# Nanobody variants against a CatA-like O-acetyltransferase

The target is a CatA-like O-acetyltransferase from Enterococcaceae.

Target sequence: MEFIKINLDTWNRKEHYEHFNALASCSFNVTEKIDITDLISFLKRNQINFYPAYLYLVSKSVNEIKELRMTILDGELGYYSVSNPSYTVFNKQENIFYSLVTEYNDDFELFLATYYQDNKLHKNSKRLSPQNKIGPNTINISSLPWVNFSAFDINLKYDDYLQPIITNGKYVVEQDFLIMPLSIRVNHSVTDGYHVGLFFERFKDNIRELIKNSYLTHR

Starting nanobody, numbered sequentially along the chain: EVQLVESGGGLVQPGGSLTLSCAASGFIFSLYEMAWYRQAPGKKRELVAGVNAGGSKDYMDSVKGRFTISRDNAKNSVYLQMNSLRAEDTAVYYCAAILDRYFSETYWGQGTLVTVSS

Backbone model:
Amino acid sequence: MEFIKINLDTWNRKEHYEHFNALASCSFNVTEKIDITDLISFLKRNQINFYPAYLYLVSKSVNEIKELRMTILDGELGYYSVSNPSYTVFNKQENIFYSLVTEYNDDFELFLATYYQDNKLHKNSKRLSPQNKIGPNTINISSLPWVNFSAFDINLKYDDYLQPIITNGKYVVEQDFLIMPLSIRVNHSVTDGYHVGLFFERFKDNIRELIKNSYLTHR
Amino acid sequence: EVQLVESGGGLVQPGGSLTLSCAASGFIFSLYEMAWYRQAPGKKRELVAGVNAGGSKDYMDSVKGRFTISRDNAKNSVYLQMNSLRAEDTAVYYCAAILDRYFSETYWGQGTLVTVSS
């Protein structure tokens, strides 16, 4: 993991960044309905759980877009070369959630193995953050599986968190398709609607690539 | 539109038999676990029997050996054969379609009443 500084003198969004940093809180939320029918069919055929596959696809999509990995470190704007999913897990015994971080790997099978190891180690945690050493290079992934939402809106007390917050909702059948709401909240100082649109396109493309690559691997 | 339509309920004497049917439409039936639940007046809804997409079956302890669940993917239907019925089996029986208990919507039928009485 490496922190890569932005050269503000050559960065094409310098004026945008400075403008939005001068204003109080400027963030926005976008929700899109995603057709996941082919994904679910693939996962069922291969006996793969939904959540770790979803976390992989979100993480892969964010790791393709530097504007979604930006922060300020020691007064300097930059981005992490890789960011790892920080995701919610529900403790059904206590009806509370906890958060885990799983190291991202472009290799899907390795990511799944790491996910299961992390979840086994911290199963049914009563602590919000049970892991002792967590790097700053995370992707904030929330899950709201109780609700099929049409819109999702999350507000932070302080608008100095530059990284996205990504939330999925309960997926339902719509006209014979399985449709999942997927929300992203971004800080406008580092992220525009273009990057949000790219995130959704990358997510859909990465579903197709996952399915395609499994045919080549499991021949 | 997802639809689950139960049939086959009614009044039966103790020791009798009934077959419940559930006709499903509006979703990819072969992906779903199909289940029968029941709810007696004043009680919580409870799982009676389930059959997953792969055909594996599960039963609550009190109905093992008496009830049989089956599915017919060609007809998008699930059945519950109930034998040796007892008064405590009296309930409204519901068909359910379950894809992922946590991340996906579970779909329910309107229910069919089974009354076991002399």

All structures and outcomes here are computed predictions, and no binding has been measured.

## F103W

The binder's F103, in CDR3, rests against target residues F50, Y51, P145 and Y171 and shares a backbone hydrogen bond with Y171. With tryptophan, the modelled interface improves, and the change is carried forward. W103 keeps those interactions and also reaches target S143, so the larger ring probably fills this mostly aromatic site more completely.

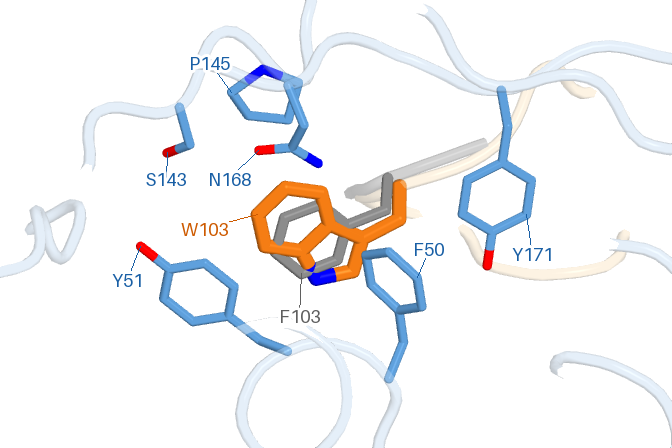
F103W among target F50, Y51, S143, P145 and Y171, with the old side chain gray, the new one orange and target residues blue. Each close-up shows one of several predicted models, with close polar atoms joined by dashes; the description keeps to bonds found in a majority of the models.

## D100L

In CDR3, D100 only grazes target F50 and Y171. Leucine here is predicted to diminish binding sharply. The variant cannot be placed reliably on the target, and such light contacts do not explain why. The aspartate may help shape the loop.

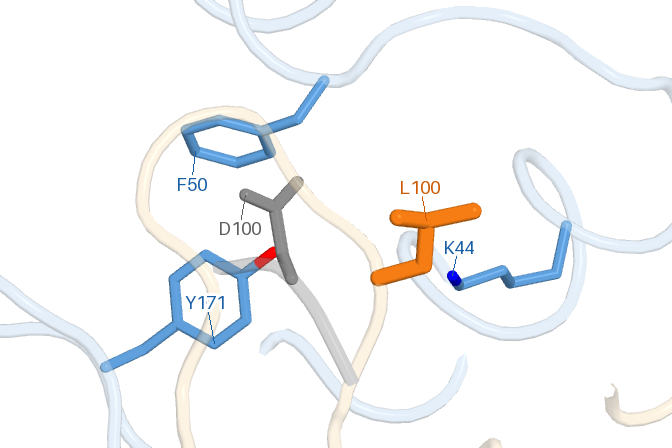
D100L laid onto the earlier design's pose, near target K44, F50 and Y171.

## S104M

S104, also in CDR3, lies against target Y171 and hydrogen bonds to its backbone. Methionine is computed to be highly unfavorable, and no dependable binding mode emerges. It lacks serine's hydroxyl and may be too long for a position so close to the target's main chain.

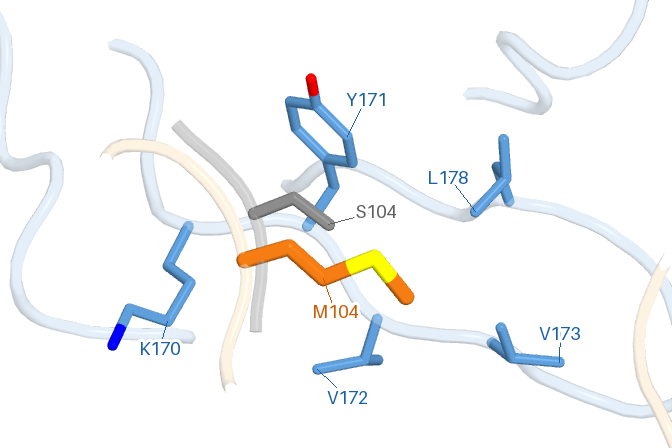
S104M beside target K170, Y171, V172, V173 and L178.

## L99D/E105D

This variant puts aspartate at two CDR3 positions. L99 touches target I40, K44 and L178 and has a backbone hydrogen bond to K44. E105 forms a salt bridge with target K170 and pairs its backbone with Y171.

The modelled interface deteriorates severely, leaving the binder's placement uncertain. A charge in leucine's nonpolar surroundings could be responsible, as could a shorter reach toward K170.

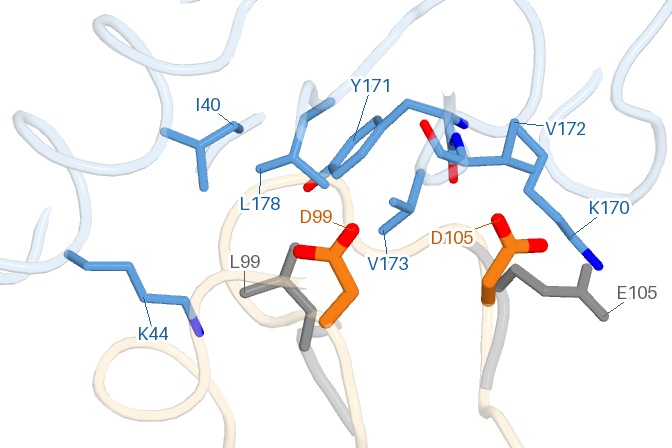
L99D/E105D overlaid on the earlier design's pose, with target I40, K44, K170, Y171 and L178.

## L99D/S104R

Aspartate again replaces the leucine contacting target I40, K44 and L178, while arginine replaces the serine bonded to target Y171. The pair is predicted to diminish binding greatly, and there is no trustworthy complex to inspect. Lost hydrophobic contact at 99 and crowding at 104 are both plausible causes.

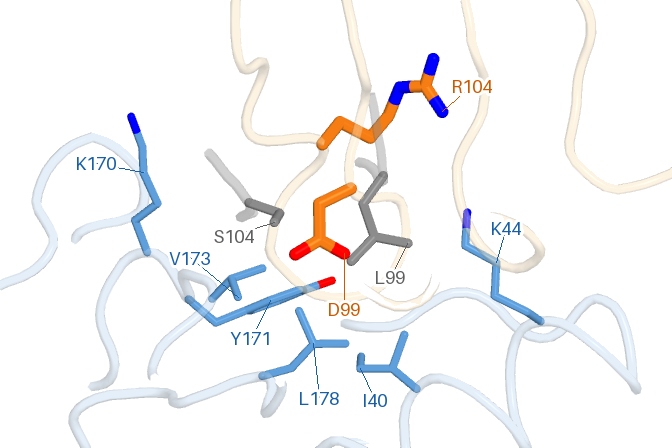
L99D/S104R laid onto the earlier design's pose, near target I40, K44, K170, Y171 and L178.

## Y32F/K57T

Y32 in CDR1 brushes target V173 and L178, and K57 in CDR2 has no lasting contact with the target. Together the changes are computed to be favorable, so both join F103W in the best design so far.

F32 makes the same marginal contacts, and T57 stays out of the interface. The contacts do not explain the gain, and neither change can be credited alone.

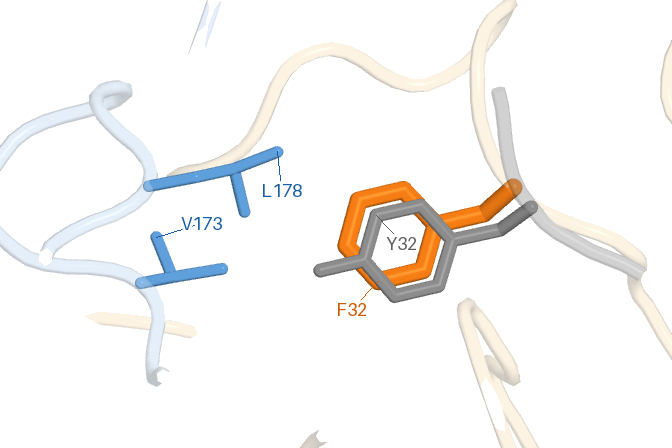
Y32F next to target V173 and L178.

## L31W/S104L

L31 in CDR1 sits against target S41, and S104 bonds to the backbone of target Y171. When both are enlarged, the modelled interface deteriorates badly and no clear docking arrangement remains. Leucine may crowd position 104 as methionine seems to, though the tryptophan could also contribute.

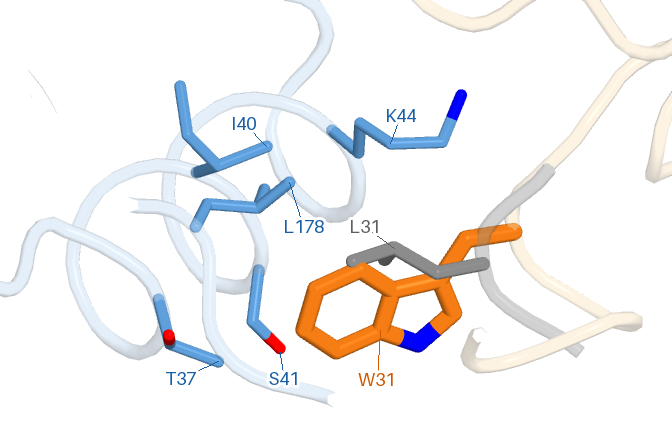
L31W near target T37, I40, S41, K44 and L178.

## G26T/S104G

G26 in CDR1 skims target V173 and D176, while S104 supplies the hydroxyl that bonds to target Y171. This combination is predicted to boost binding and becomes the best design so far.

T26 has no persistent target contact, and G104 only brushes K170 and Y171, but other binder residues shift. I28 gains target V173 and L178, and F27 moves from V173 to D176. L99 gives up packing against I40 and K44 and now lies on Y171, V172, V173 and L178. Removing the serine side chain may let the loops settle differently, although T26 could share the credit.

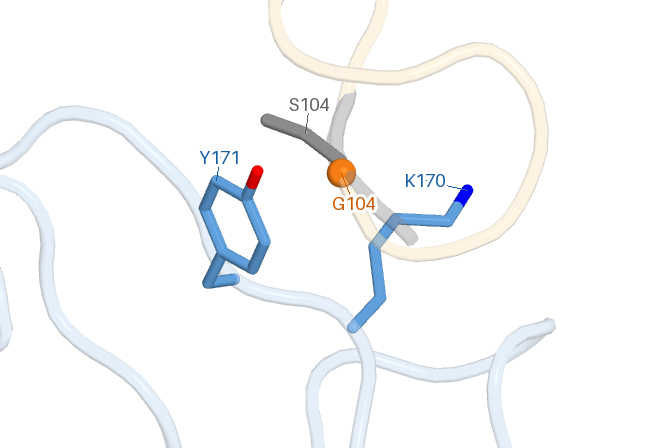
S104G beside target K170 and Y171.

## G104W

The binder's G104 has only faint contact with target K170 and Y171. Tryptophan is computed to be very unfavorable, with no reliable fit to the target. The likely reason is that the neighboring residues leave too little room for its ring.

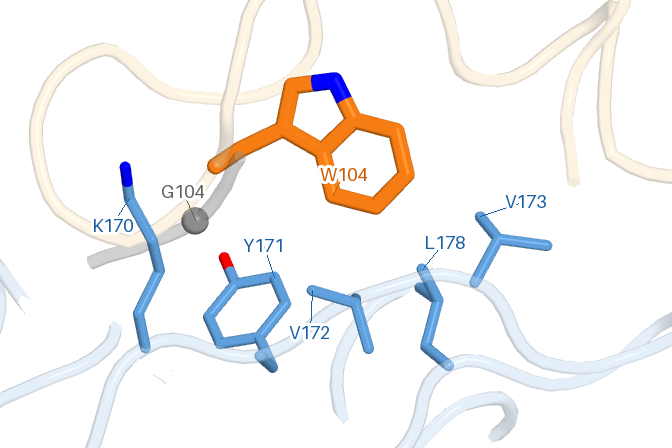
G104W with target K170, Y171, V172, V173 and L178.

## L99F/Y102F

L99 covers target Y171, V172, V173 and L178, while Y102, further along CDR3, meets target K92, P145 and W146. With phenylalanine at both positions, the modelled interface deteriorates markedly.

F99 loses V172, F102 trades K92 for F90, and the binder's D100 comes away from target Y171. A flat ring may fit position 99 poorly, but this variant cannot separate that from the loss of the tyrosine hydroxyl.

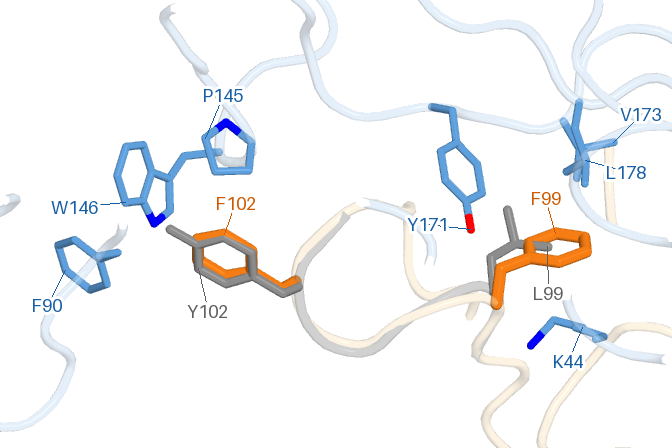
L99F/Y102F with target K44, F90, P145, W146, Y171, V173 and L178.

## I28T/L99N

The binder's I28 and L99 both lean on target V173 and L178, with L99 also reaching Y171 and V172. These changes are predicted to diminish binding drastically, and the binder has no well-defined position. Polar side chains are presumably poor partners for this hydrophobic patch, even when uncharged.

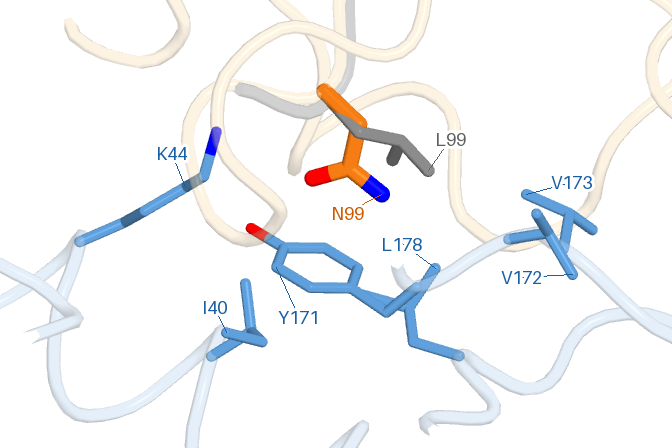
L99N overlaid on the earlier design's pose, near target K44, Y171, V172, V173 and L178.

## F32L/G104Y

Both binder positions make little contact: F32 grazes target V173, and G104 grazes K170 and Y171. The variant is computed to be strongly unfavorable.

L32 has no regular target contact, while Y104 spreads over target Y171, V172, V173 and L178. Binder L99 leaves V172 and returns to I40 and K44, and F27 gains target F177. Meanwhile, binder V2 loses V173, and L31 loses its backbone hydrogen bond to K44. The tyrosine appears to gain its contacts by displacing better-placed neighbors.

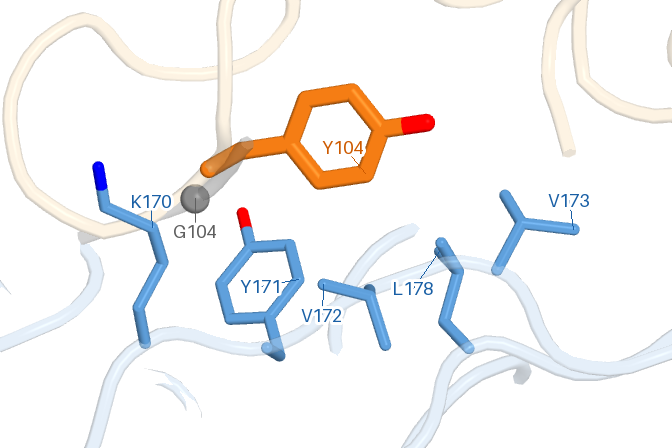
G104Y against target K170, Y171, V172, V173 and L178.

## Y102W

The binder's Y102 contacts target K92, P145 and W146. Tryptophan leaves predicted binding essentially unchanged, so tyrosine stays. W102 keeps these partners and adds target F90, while binder D100 loses Y171. The site seems to accept a larger aromatic ring without rewarding it.

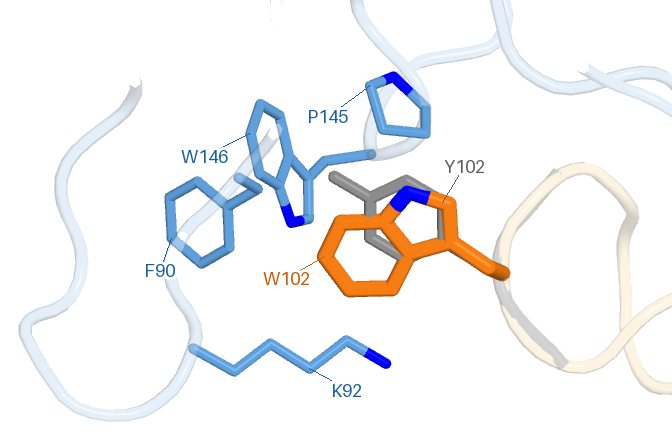
Y102W among target F90, K92, P145 and W146.

## Y107A

Y107, at the end of CDR3, rests on target V173 and hydrogen bonds to its backbone. Trimming it to alanine is predicted to diminish binding substantially.

A107 no longer engages the target, binder L99 loses V172 and V173, and D100 loses Y171. A new hydrogen bond from binder E105 to the V173 backbone does not compensate. The tyrosine probably both grips the target strand and supports the rest of CDR3.

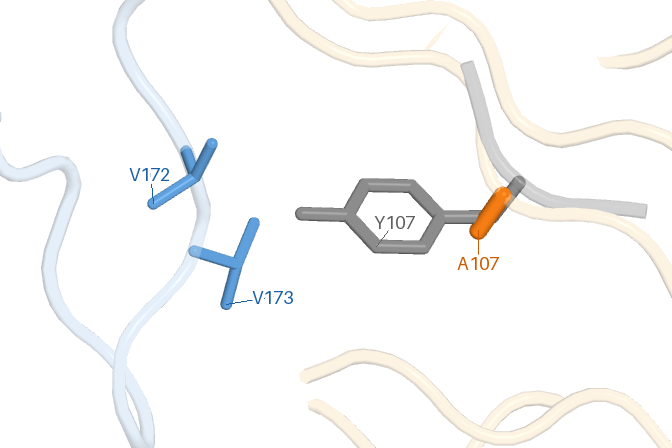
Y107A beside target V172 and V173.

## T26R/W103V

The binder's T26 makes no sustained contact, whereas W103 nestles among target F50, Y51, S143, P145 and Y171. The modelled interface deteriorates steeply in this variant.

R26 remains unengaged. V103 keeps the backbone bond to Y171 but loses Y51 and S143, and binder Y102 loses target W146. An underfilled site at 103 is the likeliest cause, though an effect of the arginine cannot be excluded.

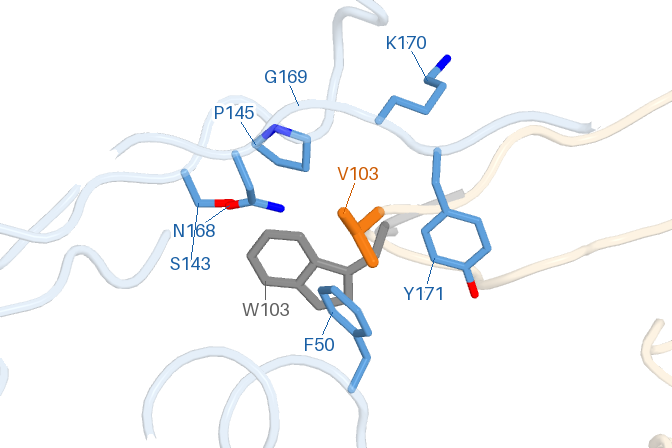
W103V with target F50, S143, P145 and Y171.

## L99F

Here the leucine lying on target Y171, V172, V173 and L178 changes by itself. Phenylalanine is computed to be highly unfavorable.

F99 retains its backbone bond to target K44 but loses V172. Binder L31 loses its own bond to K44, and D100 loses Y171. This change could therefore account for the L99F/Y102F result, and it suggests that shape matters here as well as hydrophobicity.

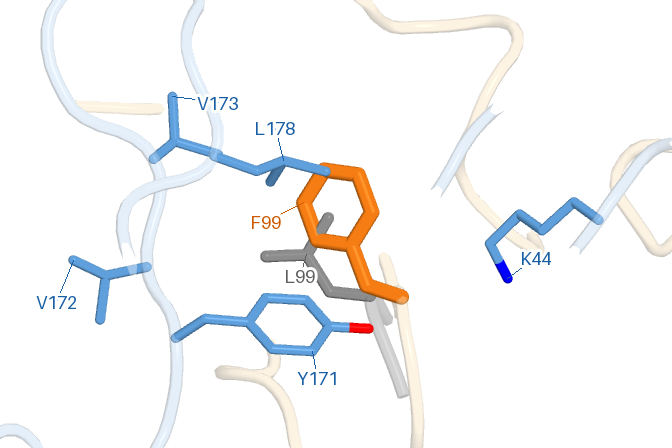
L99F near target K44, Y171, V172, V173 and L178.

## E105D

The binder's E105 touches target K170 and V172, forms a salt bridge with K170 and pairs its backbone with Y171. Aspartate is predicted to diminish binding, though less severely than L99F does. D105 keeps the packing and backbone bond but loses the salt bridge, probably because it is one methylene too short.

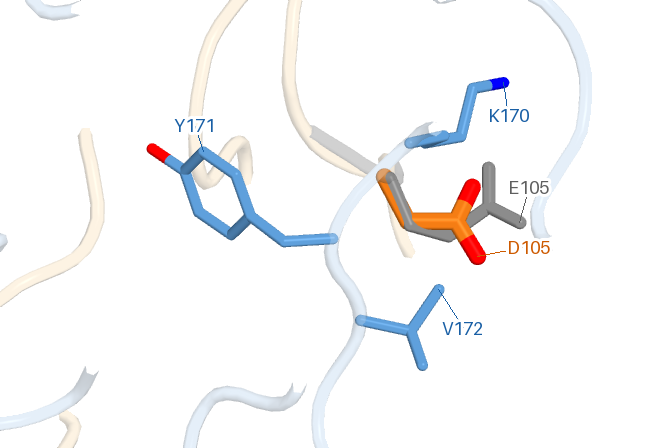
E105D beside target K170, Y171 and V172.

## What the target wants from a binder

The best design overall is G26T/Y32F/K57T/F103W/S104G. Its modelled interface improves greatly on the starting one and is predicted with confidence.

Final sequence: EVQLVESGGGLVQPGGSLTLSCAASTFIFSLFEMAWYRQAPGKKRELVAGVNAGGSTDYMDSVKGRFTISRDNAKNSVYLQMNSLRAEDTAVYYCAAILDRYWGETYWGQGTLVTVSS

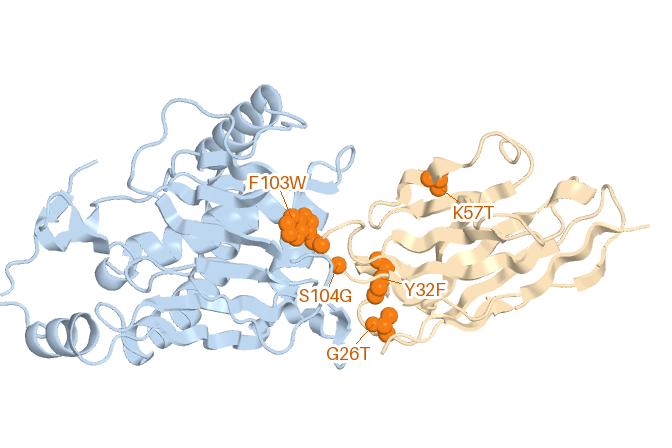
The whole final complex, with the target pale blue, the binder pale orange and side chains that differ from the start as orange spheres.

The predictions favor an interface carried by CDR3 along target residues K170 to V173. They prefer tryptophan at 103 for the site around target F50, Y51 and P145, and leucine at 99 for the patch around V173 and L178. Glutamate at 105 reaches target K170, tyrosine at 107 holds V173, and the backbones of 103 and 105 pair with Y171. Position 102 accepts tyrosine or tryptophan, while F27, I28 and L31 add support from CDR1.

Position 104 fares best when small, with glycine in the top design. The predictions argue against bulk there, polar residues or phenylalanine at 99, leucine in place of D100, and shorter side chains at 103, 105 or 107.